Designing an antibody against a HEPN domain-containing protein, one step at a time

The target is a HEPN domain-containing protein from Lactococcus garvieae.

Target sequence: LNIEYSNVEKEFNDILYKYFESQKLQDLIERYLTVGQNQMRVSTALLVLTSAIESYIRYGNGKNPNLQKKLNLIICGAYNKENNVSKIIKDNRDWYIHAEESKERKKLSETDLLPYVIDLQNYLREYILKELGVKDIPEVNKLVRLL

Starting antibody, heavy and light variable domains, each chain numbered sequentially: VH: EVQLQQSGPELVQPGASVKISCKTSGYIPLVSIFHWVKQSHGKSLEWIGGILLYNDYTSYKQSFKDKATLTVDKSSSTAYMELNSLTSEDSAVYYCATNDLAYWGQGTLVTVSA VL: DILLTQSPAILSVSPGERVSFSCRASQSVGNDLHWFQQRINGSPRLLIEYASKLESGIPSRFSGSGSGTDFTLTINSVESEDIADYYCQQDNSYPTTFGSGTKLEIK

Computed backbone of the complex, before any changes:
């Protein structure tokens, strides 16, 4: 498992300062690492990741965008109407948390959900590294775009 | 408290370009999106596009893709919009806004003279 | 692109009257419908987000209702400072779009 901490060693003092300065960032990182360090169902990983994003991402001055907007910010899909990824993630999160049968879209199987969860992990990793001030973040392949 | 200060009015010739700045004061988180909105005289508001501060991801309304270019300078927390190949139809007030349009700049009047 | 149709174009009322502004979307936007006020020579000001949530600092005489395709902004008792243009805006789908506006006048 490639842990993001190996990428943060380059500017160590500044990165550690940012980490310890924010309890919210520490909590986000912990939840991200929990998914990477433990075997769990894909649906459980989805719930952990979306919960972490939902609790961390806020605008200043107390403004709190809805989960769809937060996902769009993380996956870089905001303003692109052809990007269904954040909506699929949100709809499936809603299915697994609330058991809502009223949604127009079908719940994805664990197998079909997996590439979305992997992409979300990679996007969240990239975001965390930027919050820590890491400058040379490698681009990652996006599995859903290839499907 | 977030405040957005835009650059001043522009009087330009047809075919020219103009670059409008939008400087923020106060704390701006990395998840900020800087939106740009056009308002022609006596008309409604029209979204041009937006740029995400954290990774420079941009999106444009289709009609503005060849007209506007959005950039951001993270060190100064300043967003920019460049409008090219100006015509009289580009004469308008241009606004920047952030936090899902909760905070707006004062607007920049662009006048394209014949 | 989602078209937002506002009606009427102009509302003329006396101070103290109740007024309602209509906004209709060409397809469902859920509750991702927001209302703005713009006074003459001013920037737009967010009044209501998510159809019904009143923005901090906005007087309680303003309220919003609706979901899906039909939305209403209401001022229970109009005051002279409410003279402005009012716009609805949706961000359920991008590009985000605004309605054509309703001008509020005092008789």
């Amino acid at each position: 498992l490639n842990i993001e901490y190996s990428n943060v060693e380059k500017e160590f003092n500044d990165i550690l300062y940012k980490y310890f300065e924010s309890q919210k960032l520490q909590d986000l990182i912990e939840r991200y690492l929990t998914v990477g360090q433990n075997q769990m169902r894909v649906s459980t990983a989805l719930l952990v990741l979306t919960s972490a994003i939902e609790s961390y991402i806020r605008y200043g001055n107390g403004k709190n965008p809805n989960l769809q907007k937060k996902l769009n910010l993380i996956i870089c899909g905001a303003y692109n109407k052809e990007n269904n990824v954040s909506k699929i993630i949100k709809d499936n999160r809603d299915w697994y948390i609330h058991a809502e049968e009223s949604k127009e879209r079908k719940k994805l199987s664990e197998t079909d959900l997996l590439p979305y969860v992997i992409d979300l992990q990679n996007y969240l990793r990239e975001y965390i590294l930027k919050e820590l001030g890491v400058k040379d973040i490698p681009e990652v392949n996006k599995l859903v775009r290839l499907l | 408290e977030v405040q957005l200060q835009q650059s001043g009015p522009e009087l330009v010739q047809p075919g020219a370009s103009v670059k409008i700045s939008c400087k923020t004061s106060g704390y701006i988180p990395l998840v900020s999106i800087f939106h740009w909105v056009k308002q022609s005289h006596g008309k409604s508001l029209e979204w041009i596009g937006g740029i995400l501060l954290y990774n420079d991801y941009t999106s444009y309304k289709q009609s503005f893709k060849d007209k506007a270019t959005l950039t951001v300078d993270k060190s100064s927390s300043t967003a920019y919009m460049e409008l090219n190949s100006l015509t009289s139809e580009d004469s308008a007030v241009y606004y920047c806004a952030t936090n899902d349009l909760a905070y707006w700049g004062q607007g920049t009047l662009v006048t394209v003279s014949a | 692109d989602i078209l937002l149709t506002q009606s009427p174009a102009i509302l003329s009322v006396s101070p103290g009257e109740r007024v309602s502004f209509s906004c209709r979307a060409s397809q469902s936007v859920g509750n991702d419908l927001h209302w703005f006020q713009q006074r003459i020579n001013g920037s737009p000001r967010l009044l209501i987000e998510y159809a019904s949530k009143l923005e901090s600092g906005i007087p309680s005489r303003f309220s919003g209702s609706g979901s899906g395709t039909d939305f209403t902004l209401t001022i229970n008792s109009v005051e002279s400072e409410d003279i402005a243009d009012y716009y609805c805006q949706q961000d359920n789908s991008y590009p985000t779009t605004f309605g054509s506006g309703t001008k509020l006048e005092i008789k």

Every structure and every binding outcome here is the prediction of a computer model; nothing has been measured in an assay.

The first step is a single swap in the second heavy-chain binding loop, CDR-H2: tyrosine 57 to tryptophan. Predicted binding is essentially unchanged, so the starting design remains the current lead. The tyrosine only grazes the target around Cys76, Gly77, Ala78 and Asn80. The tryptophan settles in more firmly, packing against Cys76 and Gly77 and hydrogen-bonding to the backbone of Cys76. Elsewhere, however, light-chain Glu55 loses its salt bridge with the target's Lys63, which may offset the gain.

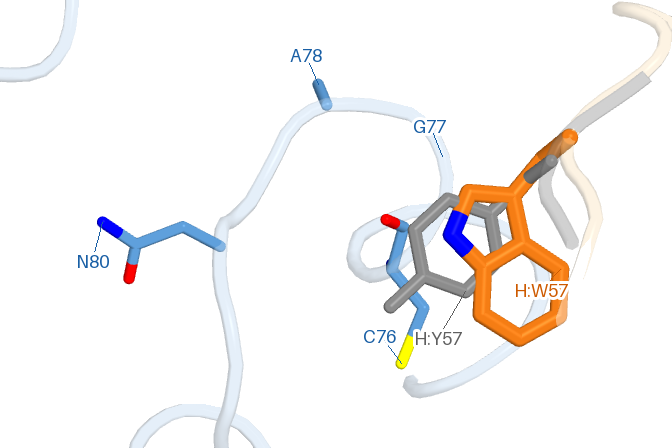
Heavy-chain tyrosine 57 to tryptophan, with the old side chain in gray, the new one in orange and the target's Cys76, Gly77, Ala78 and Asn80 in blue. The close-ups each come from a single predicted structure, whose polar contacts are dashed; only those that persist from model to model count as bonds in the text.

The next step combines three swaps: heavy-chain tyrosine 57 to methionine, heavy-chain alanine 102 to aspartate in CDR-H3, and light-chain tyrosine 50 to glutamine in CDR-L2. Together they improve predicted binding, and all three pass into the current lead. Methionine 57 makes only light contact with Cys76. Alanine 102 rests against the target's Lys63, and aspartate in its place forms a salt bridge with that lysine, a natural match of opposite charges. Glutamine 50 gives up the tyrosine's hydrogen bond to Lys69. The antibody also shifts on the target, bringing heavy-chain Ser32 onto Tyr59 and Gly60. The new salt bridge is a plausible contributor, but the three effects can't be separated here.

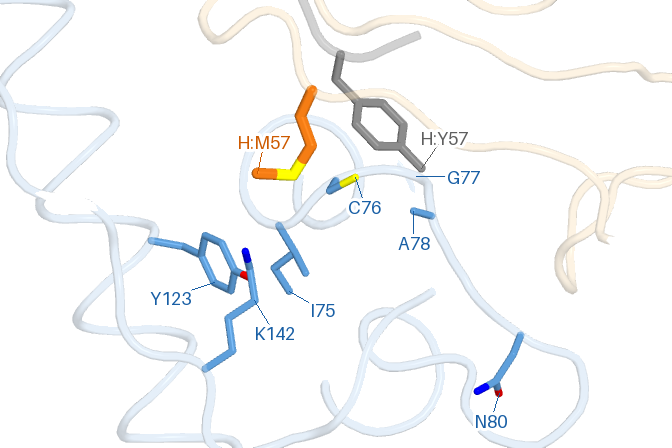
Heavy-chain tyrosine 57 to methionine, shown with target residues including Cys76, Gly77, Ala78 and Asn80.

Now heavy-chain aspartate 100, in CDR-H3, becomes isoleucine. The modelled interface deteriorates severely, and the current lead stands. The aspartate hydrogen-bonds to the target's Tyr59 and forms a salt bridge with Lys69. With isoleucine, the model can no longer place the antibody with any confidence, so there are no new contacts to read. A likely reason is that a greasy, uncharged side chain can replace neither of those polar interactions.

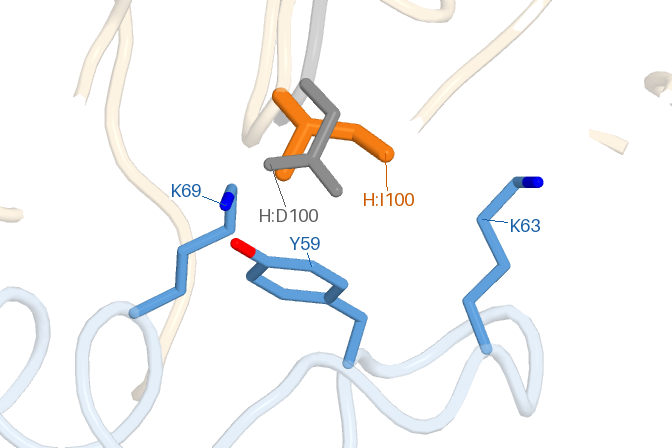
Heavy-chain aspartate 100 to isoleucine, beside the target's Tyr59, Lys63 and Lys69.

The following step returns to light-chain position 50 and changes glutamine to tyrosine, restoring the starting residue while keeping the two heavy-chain swaps. This is predicted to boost binding, and the tyrosine joins the current lead. Glutamine makes only slight contact with the target's Asn66. Tyrosine packs on Asn66, hydrogen-bonds to its backbone and also hydrogen-bonds to Lys69. Its combination of an aromatic ring and a hydroxyl probably suits this polar patch better. Light-chain Asp32 gains a salt bridge with Lys69 as well.

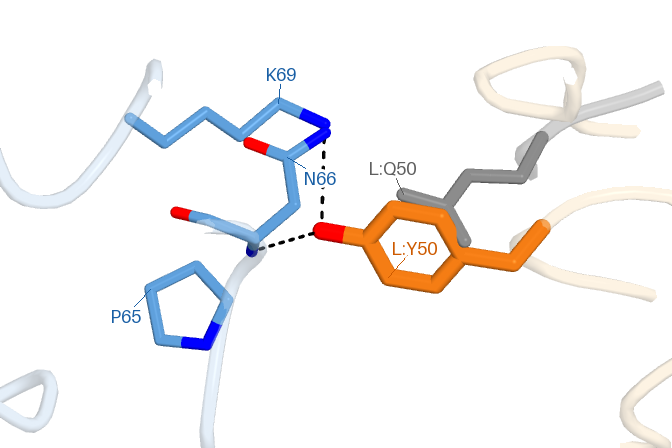
Light-chain glutamine 50 to tyrosine, next to the target's Pro65, Asn66 and Lys69.

Heavy-chain position 102 is next, with aspartate to serine as the only swap. Predicted binding is sharply reduced, and the current lead keeps its aspartate. That residue hydrogen-bonds to the target's Asn61 and forms a salt bridge with Lys63, while serine merely rests against Lys63. Serine is polar but carries no charge, which probably explains much of the loss. The antibody also shifts, and heavy-chain Leu30 lets go of Gly60 and Asn61.

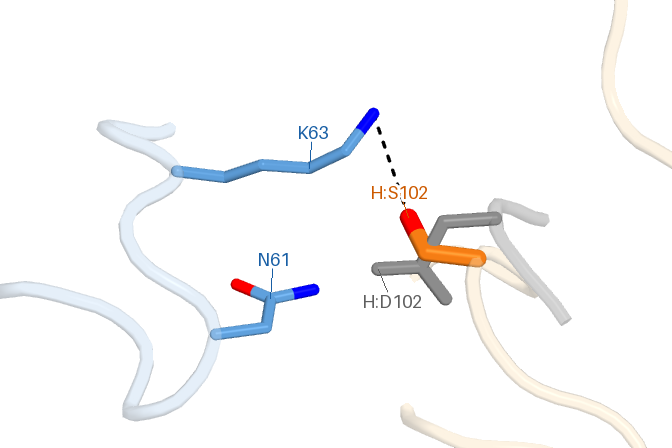
Heavy-chain aspartate 102 to serine, with the target's Asn61 and Lys63.

In CDR-H1, heavy-chain serine 32 is swapped to glycine. The modelled interface deteriorates, though less drastically than with serine at 102, and the current lead is retained. Serine 32 packs on the target's Tyr59 and hydrogen-bonds to the backbone of Gly60. Glycine, with no side chain to do either, only brushes Leu73. The pose moves too, and the salt bridge between light-chain Asp32 and Lys69 disappears, so the damage may reach beyond the one lost side chain.

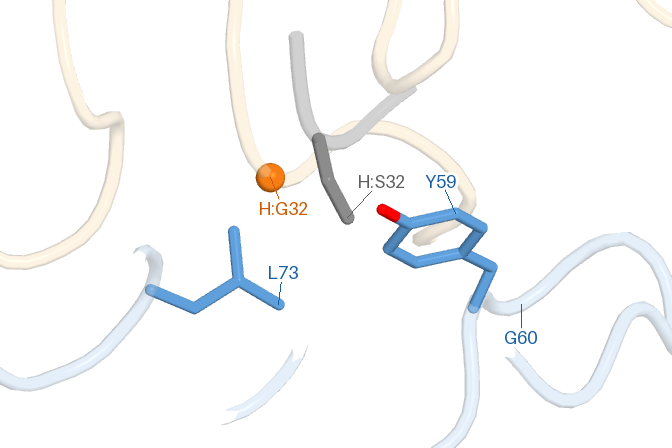
Heavy-chain serine 32 to glycine, near the target's Tyr59, Gly60 and Leu73.

Another three-part step changes heavy-chain serine 32 to aspartate and, in CDR-L1, light-chain valine 29 to leucine and aspartate 32 to glutamate. Predicted binding barely moves, and none of the swaps is adopted. Heavy-chain aspartate 32 keeps both of the serine's interactions, with Tyr59 and the backbone of Gly60. Light-chain position 29 has no lasting contact with the target in either form. Glutamate 32 keeps the hydrogen bond to Asn66 but loses the salt bridge with Lys69. Overall, the preserved contacts fit a neutral result, though opposing effects could be hidden within the group.

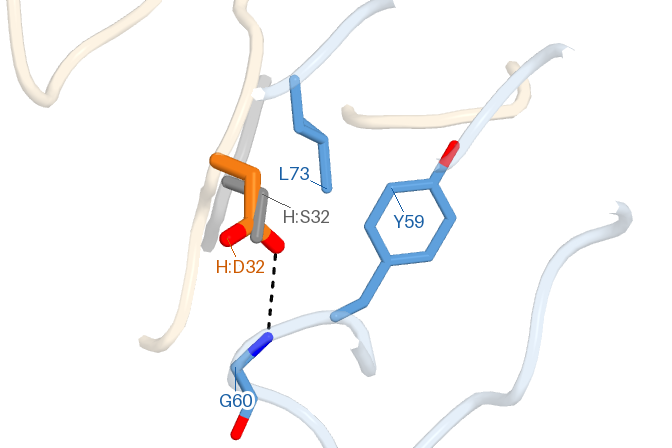
Heavy-chain serine 32 to aspartate, facing the target's Tyr59, Gly60 and Leu73.

Three heavy-chain swaps follow: leucine 30 to isoleucine in CDR-H1, methionine 57 to alanine in CDR-H2, and aspartate 102 to tyrosine in CDR-H3. The combination is predicted to diminish binding severely, so the current lead is unaltered. Leucine 30 packs on the target's Gly60 and Asn61, but isoleucine only skims Glu131. Alanine 57, like the methionine, touches the target lightly. Tyrosine 102 packs on Asn61 and Gly62 but cannot reproduce the aspartate's salt bridge with Lys63. That lost charge pairing may matter, but the whole pose shifts and no single swap can be blamed.

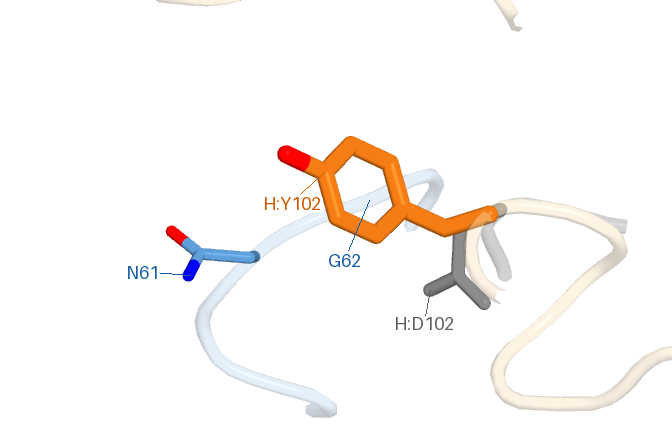
Heavy-chain aspartate 102 to tyrosine, with the old binder laid onto the new pose and the target's Asn61 and Gly62 drawn.

Light-chain aspartate 91, in CDR-L3, is then changed to glutamine. Predicted binding falls steeply, and the current lead holds its place. The aspartate packs on the target's Lys69 and forms a salt bridge with it. Glutamine is also polar, but it is neutral, and the model finds no reliable placement for the altered antibody. The missing negative charge is the likeliest explanation.

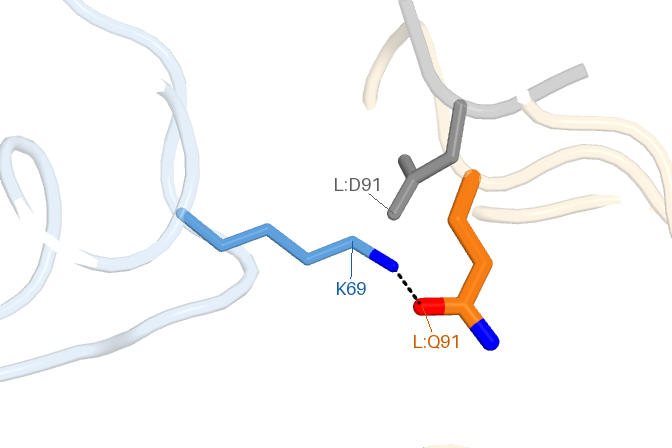
Light-chain aspartate 91 to glutamine, opposite the target's Lys69.

Light-chain tyrosine 50 now becomes phenylalanine, a swap that removes just a hydroxyl group. The modelled interface again deteriorates severely, and tyrosine stays in the current lead. It packs on the target's Asn66, hydrogen-bonds to that residue's backbone and hydrogen-bonds to Lys69. Phenylalanine keeps the ring but cannot form side-chain hydrogen bonds of this kind, and the model loses its confident placement. The hydroxyl therefore appears to be important here, not just the aromatic bulk.

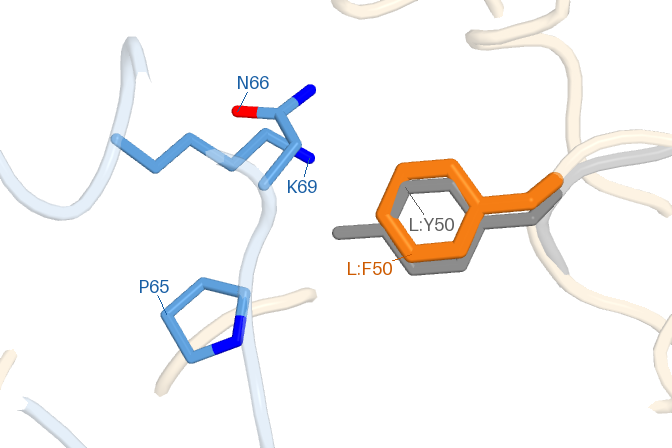
Light-chain tyrosine 50 to phenylalanine, alongside the target's Pro65, Asn66 and Lys69.

The next trio is heavy-chain tyrosine 54 to phenylalanine in CDR-H2, heavy-chain aspartate 102 to glycine in CDR-H3, and light-chain asparagine 92 to aspartate in CDR-L3. Predicted binding is greatly reduced, and the current lead carries on without them. Phenylalanine 54 still packs on the target's Tyr127 and Lys130 and adds Glu126. Aspartate 92 keeps its backbone hydrogen bond to Gln68 and gains a salt bridge with Lys87. Glycine 102, by contrast, loses every contact with Asn61 and Lys63. This makes position 102 the leading suspect, but the grouped swaps and shifted pose leave the cause unproven.

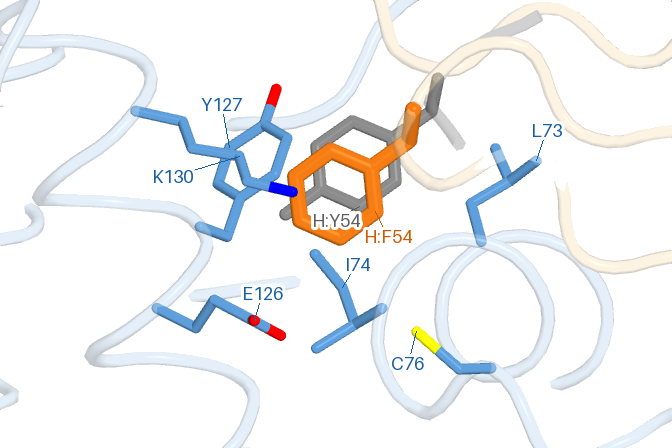
Heavy-chain tyrosine 54 to phenylalanine, with target residues including Glu126, Tyr127 and Lys130.

A single swap in CDR-L1 takes light-chain aspartate 32 to threonine. It is predicted to diminish binding severely, and aspartate remains in the current lead. There it hydrogen-bonds to the target's Asn66 and forms a salt bridge with Lys69. Threonine can hydrogen-bond but has no charge to offer the lysine, and this time too the model fails to settle on a believable complex. The loss of charge is a reasonable inference.

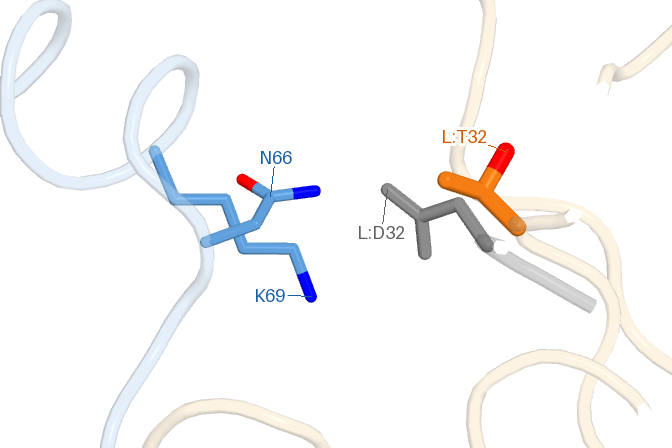
Light-chain aspartate 32 to threonine, close to the target's Asn66 and Lys69.

Heavy-chain serine 32 to methionine is then tried with two light-chain swaps, serine 28 to lysine in CDR-L1 and tyrosine 94 to histidine in CDR-L3. Predicted binding drops heavily, leaving the current lead as it was. Methionine 32 packs on the target's Tyr59 and Gly60, but the serine's hydrogen bond to the Gly60 backbone is gone. Lysine 28 gives up a faint contact with Glu104. Histidine 94 loses the tyrosine's packing on Lys81 and Glu82 and its hydrogen bond to Glu82. Several contacts vanish together, so the blame can't be divided.

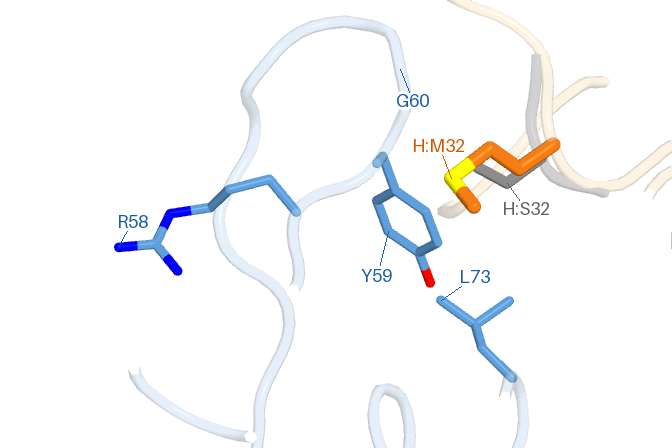
Heavy-chain serine 32 to methionine, around the target's Arg58, Tyr59, Gly60 and Leu73.

Three more swaps arrive together: heavy-chain aspartate 100 to valine in CDR-H3, light-chain serine 28 to phenylalanine in CDR-L1, and light-chain tyrosine 50 to serine in CDR-L2. The modelled interface deteriorates drastically, and the current lead is kept. Aspartate 100 hydrogen-bonds to the target's Tyr59, tyrosine 50 engages Asn66 and Lys69, and serine 28 only grazes Glu104. No trustworthy arrangement emerges after the swaps. Valine cannot supply the aspartate's polar contacts, which may contribute, but this group doesn't isolate any one change.

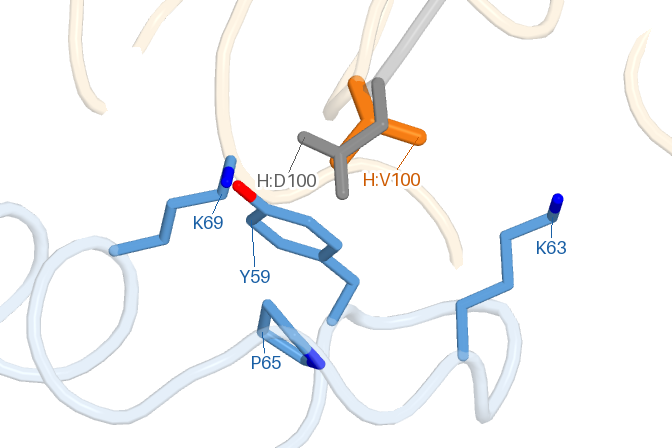
Heavy-chain aspartate 100 to valine, with the target's Tyr59, Lys63, Pro65 and Lys69.

Light-chain aspartate 91 is tested again, this time as tyrosine. Predicted binding is sharply reduced, and the aspartate stays in the current lead. It both packs on the target's Lys69 and pairs with its charge. Tyrosine offers a larger, aromatic surface but no negative charge, and the model cannot dock the result convincingly. Extra size does not seem to make up for the missing salt bridge.

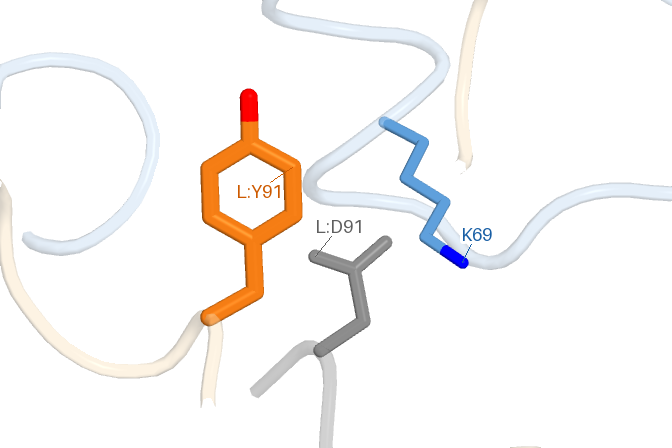
Light-chain aspartate 91 to tyrosine, beside the target's Lys69.

Just outside the binding loops, in the light-chain framework, glutamate 49 is swapped to leucine. Predicted binding is improved, and leucine 49 enters the current lead. This is less intuitive, because the glutamate forms a salt bridge with the target's Lys63 while the leucine makes no lasting contact at all. Heavy-chain Asp102 and light-chain Glu55 still pair with that lysine, so the third acid may have been dispensable. The contacts alone don't explain why leucine does better.

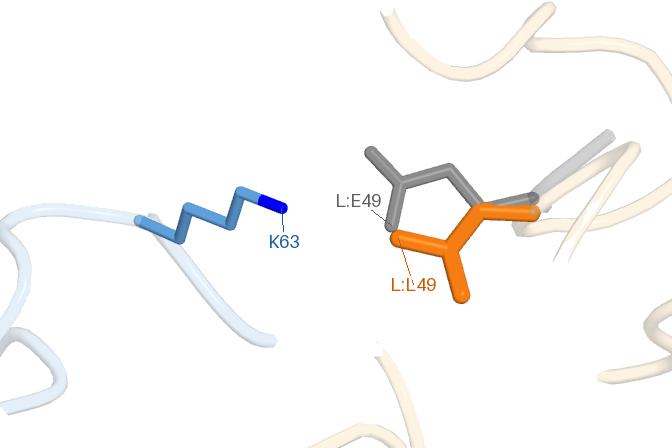
Light-chain glutamate 49 to leucine, near the target's Lys63.

The last step joins heavy-chain tyrosine 27 to leucine in CDR-H1, heavy-chain leucine 52 to asparagine in CDR-H2, and light-chain leucine 49 back to glutamate. Predicted binding is reduced, and the current lead survives intact. Position 27 makes no lasting contact either way. Leucine 52 packs on the target's Leu73, whereas asparagine hydrogen-bonds to the backbone of Gly77 instead. Glutamate 49 regains its salt bridge with Lys63. Trading a greasy contact for a polar one may hurt at position 52, but the reversal at 49 could be responsible too.

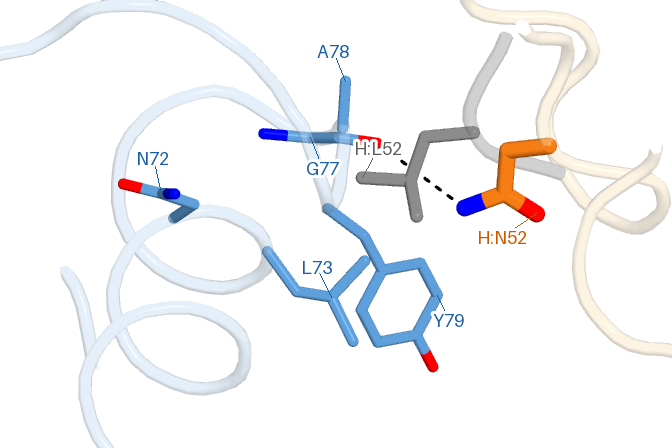
Heavy-chain leucine 52 to asparagine, with the target's Asn72, Leu73, Gly77, Ala78 and Tyr79.

The overall best is therefore the design with leucine at light-chain position 49. It differs from the start by that swap plus heavy-chain methionine 57 and aspartate 102, with light-chain tyrosine 50 back in its original form. Its predicted binding is far better than the starting design's, although the model is only moderately confident in the interface.

Final design: VH: EVQLQQSGPELVQPGASVKISCKTSGYIPLVSIFHWVKQSHGKSLEWIGGILLYNDMTSYKQSFKDKATLTVDKSSSTAYMELNSLTSEDSAVYYCATNDLDYWGQGTLVTVSA VL: DILLTQSPAILSVSPGERVSFSCRASQSVGNDLHWFQQRINGSPRLLILYASKLESGIPSRFSGSGSGTDFTLTINSVESEDIADYYCQQDNSYPTTFGSGTKLEIK

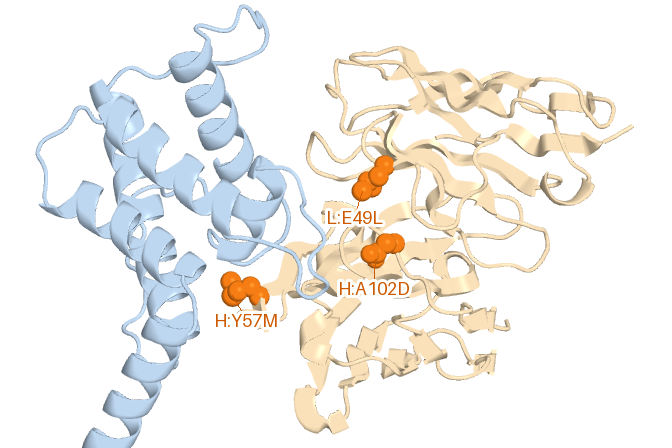
The whole final complex, with the target in pale blue, the binder in pale orange and the side chains that differ from the start as orange spheres.

What does this target want from a binder? Above all, the predictions favor negative charge facing its lysines. Light-chain positions 32 and 91 and heavy-chain position 100 all pair with Lys69, and the neutral replacements tried there coincide with severe losses. Aspartate is the safe choice at each; glutamate at light-chain 32 is tolerated in one neutral group. Heavy-chain 102 also favors aspartate, to meet Lys63 and Asn61. Acid is not welcome everywhere, though: at light-chain 49, leucine is predicted to beat glutamate.

Light-chain position 50 calls for tyrosine, with both its ring and its hydroxyl, since glutamine and phenylalanine each do worse. Heavy-chain position 32 favors a small polar side chain that can reach Tyr59 and the Gly60 backbone: serine works, aspartate appears acceptable, and glycine is worse. Leucine at heavy-chain 52 suits the greasy Leu73, though the evidence against asparagine comes from a mixed group. Heavy-chain 57 is less clear. Tryptophan there gains contacts without improving predicted binding, and methionine's benefit was never isolated. The main things to avoid are stripping charge from the aspartates around Lys69 and Lys63, and assuming that more contacts always mean a better design.